# A nanobody against a Suppressor of fused-like protein

The target was a Suppressor of fused-like domain-containing protein from Actinomycetes.

Target sequence: MSVAEDIEPRERGDGRVAALVYAGTPGPGYVTGFTYGLSLVPRPDWGAVARELAITVRSDDVEWCRVPARIVAALRGLGPSFRSGEVFGHVGRYVADSAMNSVVLGSPVIGGAGPLDLASGRGATGEADLVEILGVYPIHATEREYVQTHGAEALWRLGWDRVDPGRPSAVRT

Starting nanobody, numbered sequentially along the chain: QVQLQESGGGLVQAGGSLRLSCAVSGIIFDEYWLYWYRQAPGKQRELVAIILEPGKAYYADSAKGRFTISRDNTKNTVYLQMDNLKPEDTAVYYCNAGNILTSYWGQGTQVTVSS

Folding the sequences together gives this model.
């Protein structure tokens, strides 16, 4: 099942971004969300490969699927280039039953690593037809702080459930 | 209730400096990204700078190298240090505190840069 929902940009001049919602993907008990629209406004630091974001979590709450699009809508204007290893803190609560208020970007759960050629017909420039999908991973504030001190690779090595938004922090304080 | 109170605006000659402050109350300050916007007469409001957390800030091209955004989480205050000011920096400057669900605006402070 897919549902497209537009997320209003923070700045009037910014392009719109949609949250594509897939309940039951990759299987029962999961939801998967994608952004559509981040790649349509090219950034100088992307080169030939544009980006979109994806999230996959074990949950029945489709609000998780809106989180990547809400981040894009809030930060696209001046924000980061959306690259692997990047963390975003202080994004507010995602859903009612999770304590997680931060995310880290990495390889997606669904879609595999590497650029994809999305069949959108967006060849207006001819050079930016490829789109890289980056995974958005909900994390606790303590894990964000850990990444700020030790780097994102250190967090990945701690062995935490990549799709469980209800898990405890992998970082003890 | 949420309040954002800007201060530090005024009249300054080109090449001068100003420091804007925005005191924030009524929210958990550490849970918000902090923004400075500006709006010149007859123009659309534009984003000048964002600070996500100490040491993680982003700037519009017009501000890079001249402006510095910072935040003091112990005083619940965000700052904009503006150096080498130019007449085109003349605008009302607005503080904003936001996250992915909501945002709050200050009332603005006037900055006027004379040639």
């Amino acid at each position: 099942m897919s549902v497209a929902e537009d997320i209003e940009p923070r700045e009037r001049g910014d392009g719109r971004v949609a949250a594509l919602v897939y309940a039951g993907t990759p299987g029962p008990g999961y939801v998967t969300g994608f952004t559509y629209g981040l790649s349509l406004v090219p950034r100088p630091d992307w080169g030939a490969v544009a980006r979109e974001l994806a999230i996959t979590v074990r949950s029945d709450d489709v609000e998780w699927c809106r989180v990547p699009a809400r981040i894009v809508a809030a930060l696209r204007g001046l924000g980061p280039s959306f690259r692997s290893g990047e963390v975003f803190g202080h994004v507010g609560r995602y859903v009612a039953d999770s304590a997680m208020n931060s995310v880290v970007l990495g390889s997606p759960v669904i879609g595999g690593a590497g650029p994809l050629d999305l069949a959108s017909g967006r060849g207006a420039t001819g050079e930016a037809d490829l789109v890289e999908i980056l995974g958005v991973y909900p994390i606790h504030a303590t894990e964000r702080e850990y990444v700020q001190t030790h780097g994102a690779e250190a967090l990945w090595r701690l062995g935490w459930d990549r799709v469980d938004p209800g898990r405890p922090s992998a970082v003890r304080t | 209730q949420v309040q954002l109170q800007e201060s530090g605006g005024g009249l300054v000659q080109a090449g001068g400096s100003l420091r804007l402050s925005c005191a924030v109350s009524g929210i958990i300050f550490d849970e918000y990204w902090l923004y400075w916007y500006r709006q010149a007469p007859g123009k659309q409001r534009e984003l000048v700078a964002i600070i996500l957390e100490p040491g993680k800030a982003y700037y519009a091209d017009s501000a890079k190298g001249r402006f510095t955004i910072s935040r003091d989480n112990t005083k619940n205050t965000v700052y904009l240090q503006m150096d080498n000011l130019k007449p085109e920096d003349t605008a009302v400057y607005y503080c904003n505190a936001g996250n992915i669900l909501t945002s709050y605006w200050g009332q603005g402070t006037q900055v006027t840069v004379s040639s």

All structures and binding effects described here were computed, and none was measured.

## CDR3 and the target's R10 loop

In trial 1, the binder with S103W was predicted to outbind the starting design by a wide margin. This CDR3 serine had only grazed the target's R10, whereas tryptophan packed against it, probably because a broad aromatic ring suits arginine's flat, charged end. Elsewhere, the binder's R45 gained a salt bridge to the target's E11, and N96 lost a hydrogen bond to R10. The variant became the baseline, the best design so far.

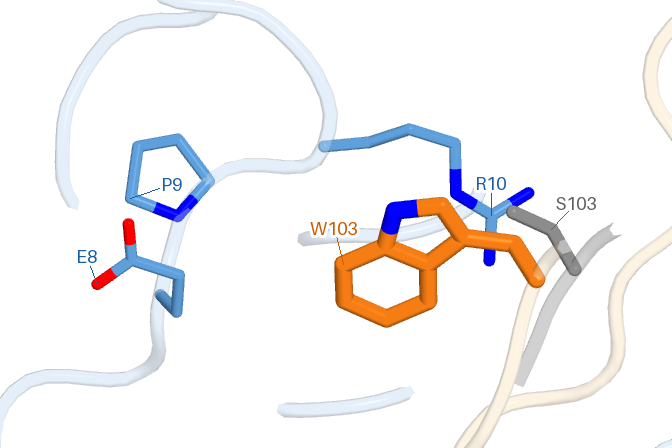
S103W beside the target's E8, P9 and R10, with the old side chain gray, the new one orange and target residues blue. In every panel, a dashed line is a polar contact in that particular model; the text follows the consensus of the predictions, so the two can differ.

## CDR1 and CDR2 against the target's helix and strand

For the K56W variant in trial 2, predicted affinity fell far below the baseline. The CDR2 lysine had hydrogen-bonded to the backbone of the target's V87, and the variant could not be placed reliably. A rigid ring may be a poor replacement for lysine's flexible reach.

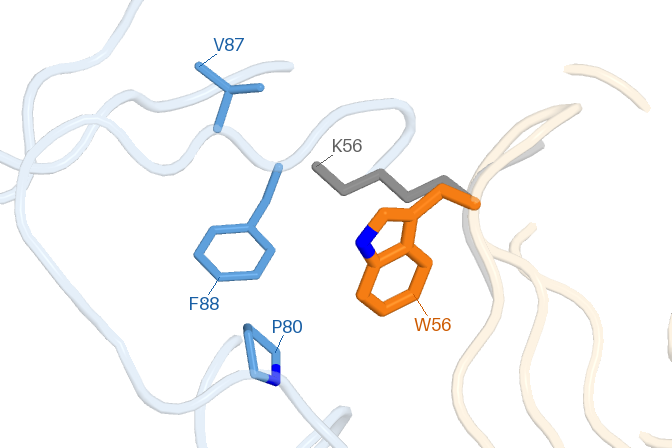
K56W laid onto the earlier pose, near the target's P80, V87 and F88.

Trial 3 tested Y35A, and the computed verdict was a large loss. This CDR1 tyrosine had hydrogen-bonded to the backbone of A74 in a target helix. Alanine has neither the length nor the hydroxyl for that, which may explain why no convincing complex emerged.

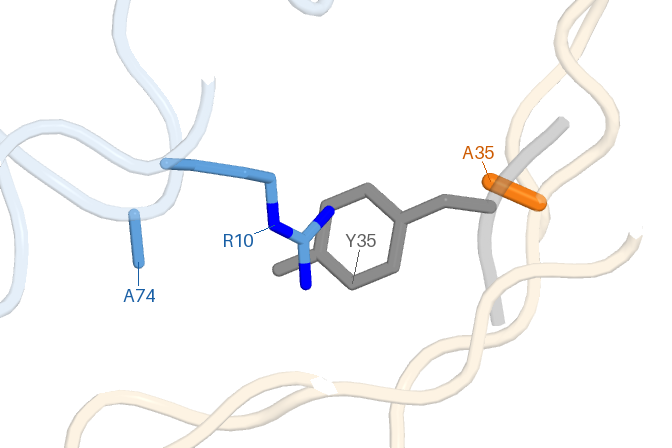
Y35A with the target's R10 and A74.

Predicted binding after D30Y, Y35S and L52F, in trial 4, was greatly reduced. The binder's D30 had bonded through its backbone to the target's H90, Y35 had reached A74, and L52 had rested on F88. The new pose was uncertain. Shortening Y35 could have been enough, although the three effects were inseparable.

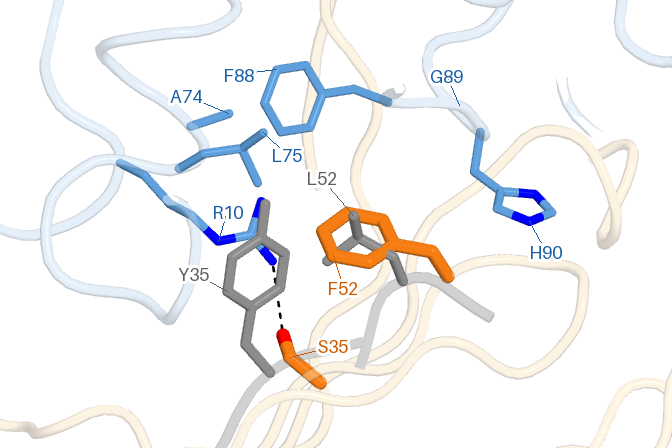
L52F and Y35S near the target's R10, A74, L75 and F88.

In trial 5, the binder bearing E31D, I50L and L101S fell far short of the baseline in predicted binding, with no dependable pose. Originally, E31 had brushed the target's H90, I50 had packed against L75 and L78, and L101 had lain on R70. Disturbing two greasy contacts was a plausible cost, but no single substitution could be blamed.

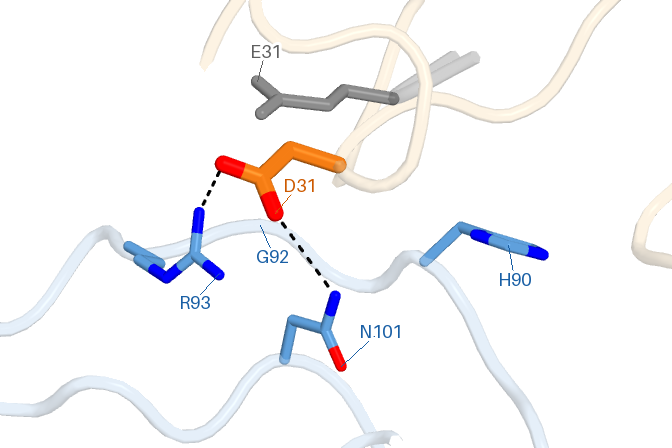
E31D near the target's H90, G92 and R93.

Once Y59M was in the sequence, in trial 6, predicted affinity was higher. Both tyrosine and methionine made only glancing contact with the target's L78 from CDR2, so the direct contacts did not explain the gain. The neighbouring A60 recovered packing on L78 while W33 lost packing on F88, hinting at a small shift in seating. Y59M joined the baseline.

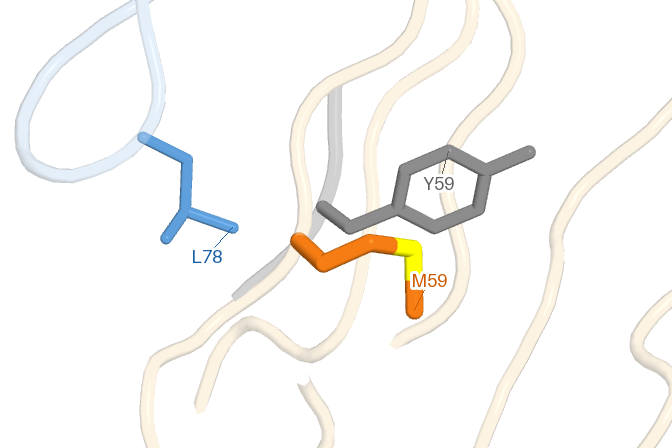
Y59M beside the target's L78.

The binder with W33Q, L52Y and E53L, in trial 7, was predicted to underperform the baseline badly. Its W33 had covered the target's A74, L75 and V91 and bonded to the G89 backbone, while L52 had packed on F88. E53 had formed a salt bridge with R144 and a hydrogen bond with Q148. No trustworthy pose remained, perhaps because hydrophobic cover and polar pairing were removed together.

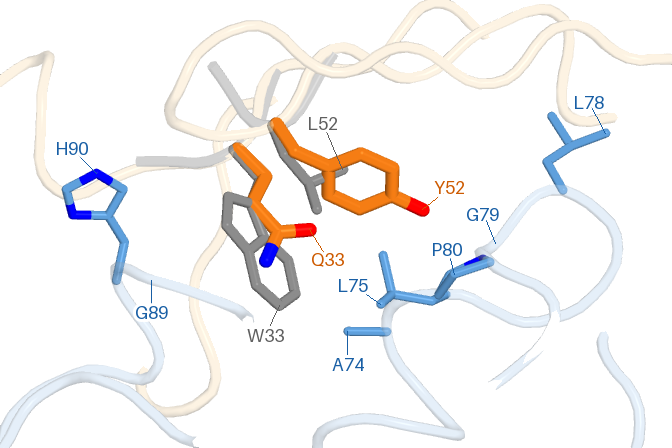
W33Q and L52Y laid onto the earlier pose, near the target's A74, L75 and G89.

## Contacts around H90 and R10

For the E31N variant in trial 8, predicted affinity fell. Asparagine skimmed the target's H90 just as glutamate had, so the local contact offered no explanation. Farther away, the binder's Y35, Y37 and Y58 lost packing on R10, E11 and L78, respectively, while L47 gained packing on R76.

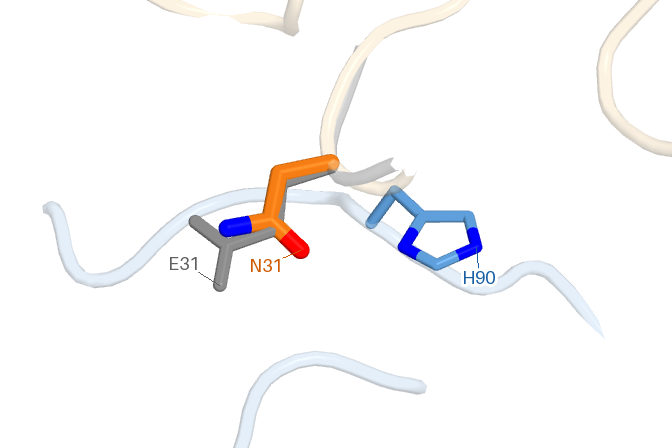
E31N beside the target's H90.

Trial 9 combined D30G, Y35T and N96S, and the computed verdict was a heavy loss. Glycine kept the backbone hydrogen bond to the target's H90, which needs no side chain. Threonine, however, lost Y35's bonds to R10 and A74 and its packing on R10, and serine lost N96's packing on the same arginine. The binder's N99 also let go of R10. A new bond from Y37 to R10 apparently could not compensate.

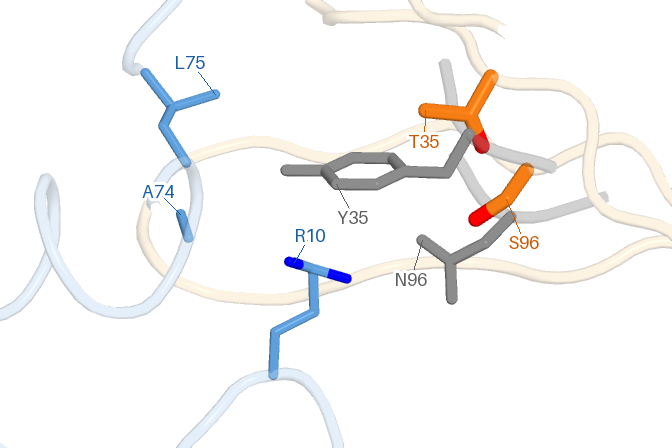
Y35T and N96S with the target's R10, A74 and L75.

Modelled binding after D30L, Y35V and K56V, in trial 10, was sharply reduced, and the pose was unresolved. The original residues had hydrogen-bonded to the target's H90, to R10 and A74, and to V87, respectively. Valine side chains cannot form such bonds, a likely cost at 35 and 56, though neither was isolated here.

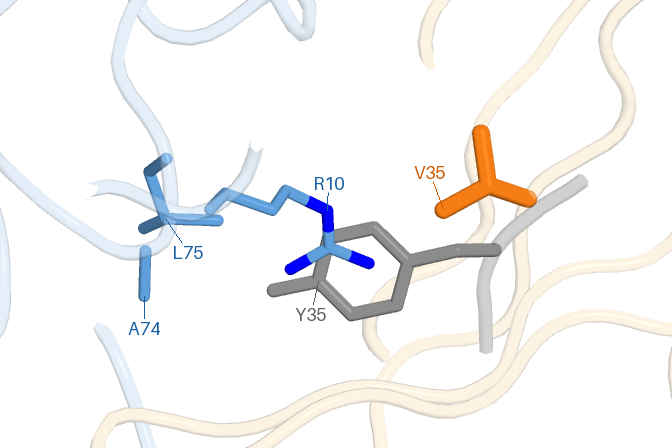
Y35V near the target's R10, A74 and L75.

In trial 11, the binder bearing E53D, P54N and L101I outperformed the baseline in predicted binding. In CDR2, the shorter aspartate gave up the target's R144 and Q148 to pack against and hydrogen-bond with H90, whose ring can donate a hydrogen to a carboxylate. N54 lightly touched Q148, where proline had made no lasting contact. In CDR3, I101 kept leucine's packing on R70 but lost Y94.

Elsewhere, the binder's N96 regained its bond to R10 and W103 reached P9, while D30 and K56 lost their bonds to H90 and V87. All three substitutions were carried forward, with the credit undivided.

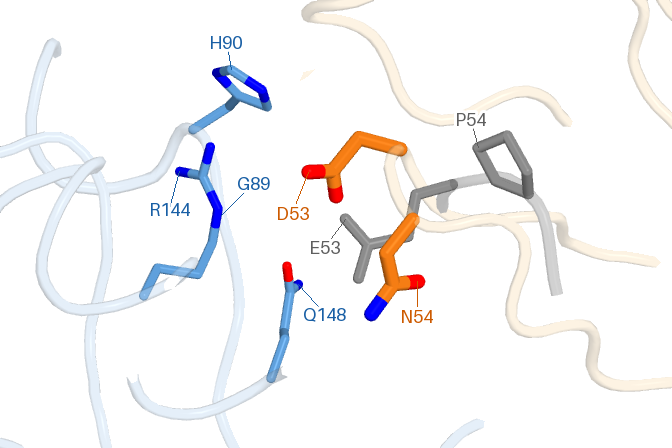
E53D and P54N with the target's G89, H90, R144 and Q148.

## The aromatic residues of CDR1 and their surroundings

Once Y32E was in the sequence, in trial 12, predicted affinity was essentially unchanged. Neither side chain held a steady contact with the target, which probably explains why a new charge was tolerated. The baseline kept Y32.

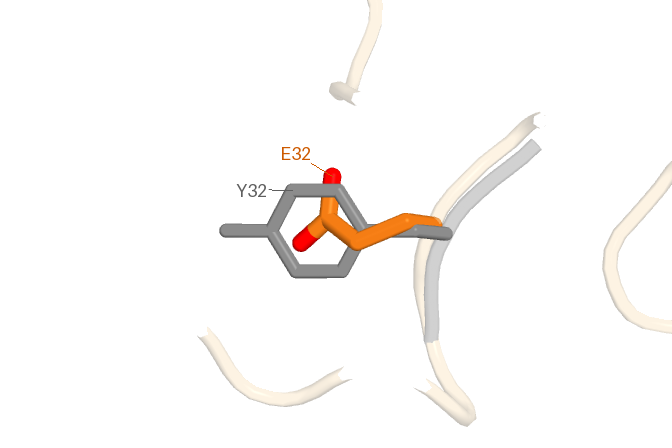
Y32E, with no target residue close enough to draw.

The binder with W33Y, in trial 13, was predicted to underperform the baseline. Tryptophan had packed against the target's A74, L75, F88 and V91, whereas tyrosine only grazed L75, F88, G89 and V91. A single ring seemed too small to fill this hydrophobic patch.

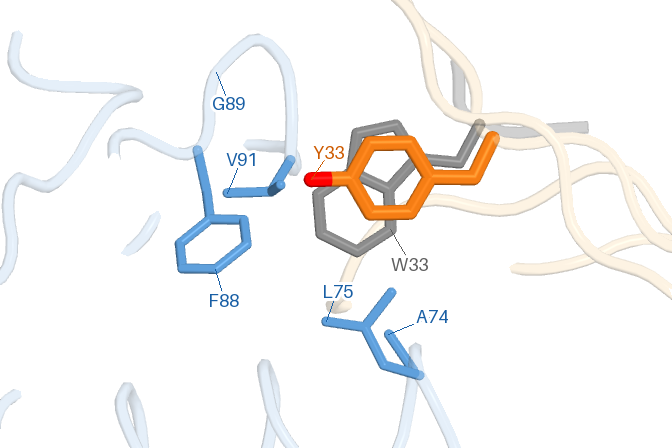
W33Y among the target's A74, L75, F88, G89 and V91.

For the variant with Y35G, D53G and I100V in trial 14, predicted affinity dropped steeply, and no reliable pose was found. The glycines removed side chains that had held the target's R10, A74 and H90. Valine shortened a CDR3 residue that had packed on R70, I71 and V91. Any of these could have contributed.

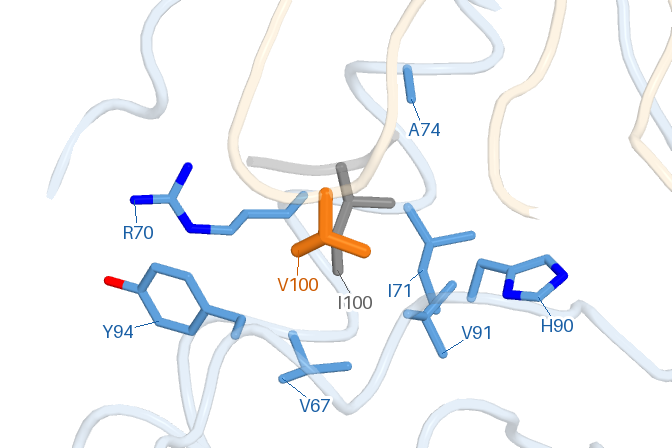
I100V laid onto the earlier pose, near the target's R70, I71 and V91.

## The rim near H90, R70 and Q148

Trial 15 introduced E31P, D53G and N96K, and the computed verdict was a large loss, with no credible placement. The binder's E31 and D53 had both packed on the target's H90, and N96 had bonded to R10. Proline may have strained CDR1, glycine could not hold H90, and lysine may have repelled R10, but these remained untested possibilities.

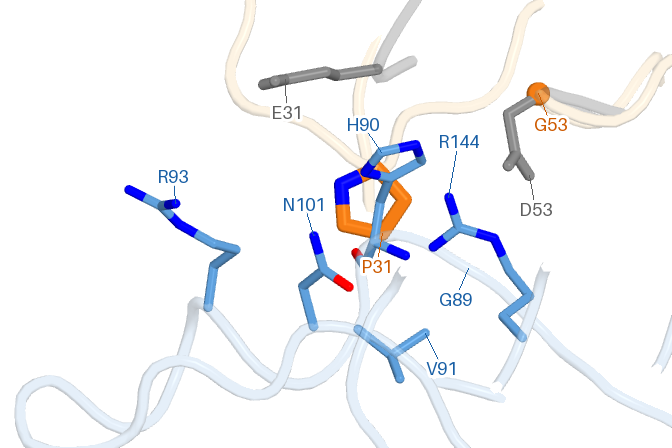
E31P and D53G laid onto the earlier pose, near the target's G89, H90 and R144.

Predicted binding after E31V, in trial 16, was greatly reduced. Glutamate had packed on the target's H90, and the valine variant gave no clear pose. Together with E31N, this suggested that glutamate's length or charge mattered, although one contact hardly explained so large a drop.

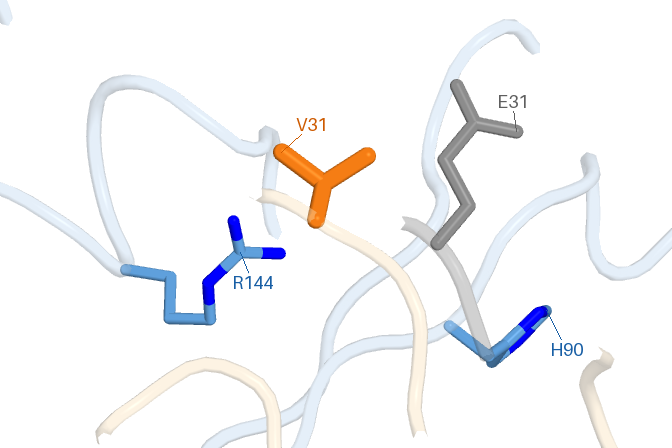
E31V with the target's H90 and R144.

In trial 17, the binder bearing I101L performed like the baseline in predicted binding. Both side chains packed on the target's R70, while contacts around H90 and V91 were reshuffled. Because this reversed one substitution from trial 11, that earlier gain probably came from E53D, P54N or both. The baseline kept I101.

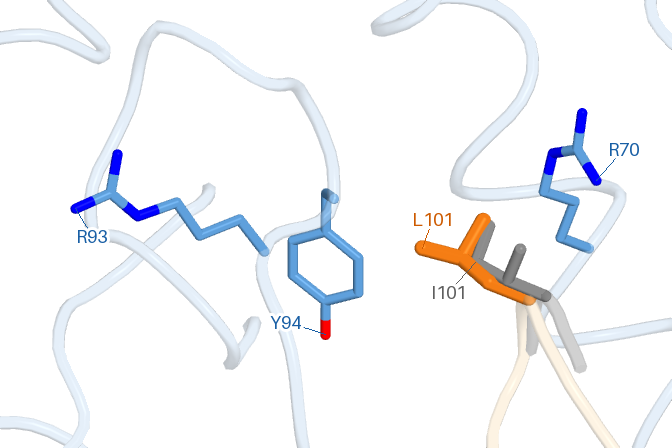
I101L near the target's R70, R93 and Y94.

Once N54R was in the sequence, in trial 18, predicted affinity was far lower. Asparagine had only brushed the target's Q148, and the arginine variant could not be positioned with confidence. A long, positive side chain may have been crowded or repelled near the target's R144.

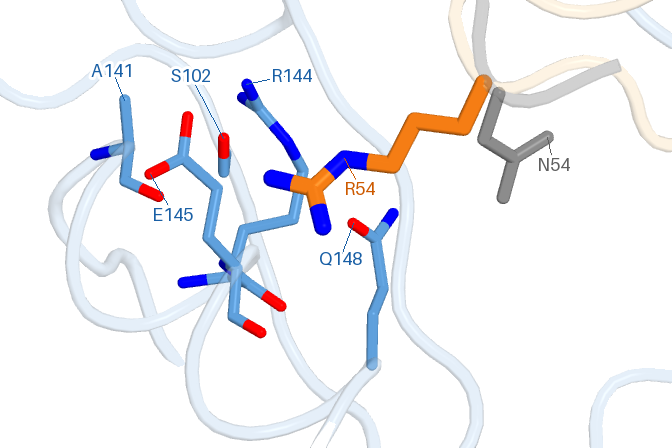
N54R laid onto the earlier pose, near the target's R144, E145 and Q148.

## The whole interface

The best design came from trial 11 and carried E53D, P54N, Y59M, L101I and S103W. Its modelled interface was confident, and it was predicted to bind far better than the starting nanobody.

Final sequence: QVQLQESGGGLVQAGGSLRLSCAVSGIIFDEYWLYWYRQAPGKQRELVAIILDNGKAYMADSAKGRFTISRDNTKNTVYLQMDNLKPEDTAVYYCNAGNIITWYWGQGTQVTVSS

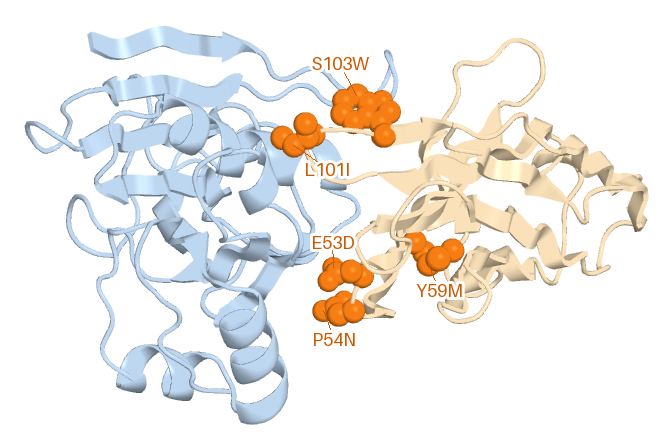
The final complex, with the target pale blue, the binder pale orange and side chains that differ from the start as orange spheres.

The predictions favored surrounding the target's R10 with aromatic rings at binder positions 35 and 103 and hydrogen bonds from Y35, N96 and N99. They also favored tryptophan at 33, over the target's A74, L75, F88 and V91. The binder's L47, I50 and Y58 covered L78, with methionine preferred to tyrosine at 59. I100 packed on R70, I71 and V91, and either isoleucine or leucine served at 101.

At the polar edge, the favored binder had E31 and D53 against the target's H90, N54 near Q148, and salt bridges from K56 to E86 and R45 to E11. Position 32 tolerated glutamate. The predictions argued against small side chains at 35, which lost ground in every variant tried, and against tyrosine at 33, asparagine or valine at 31, arginine at 54 and tryptophan at 56.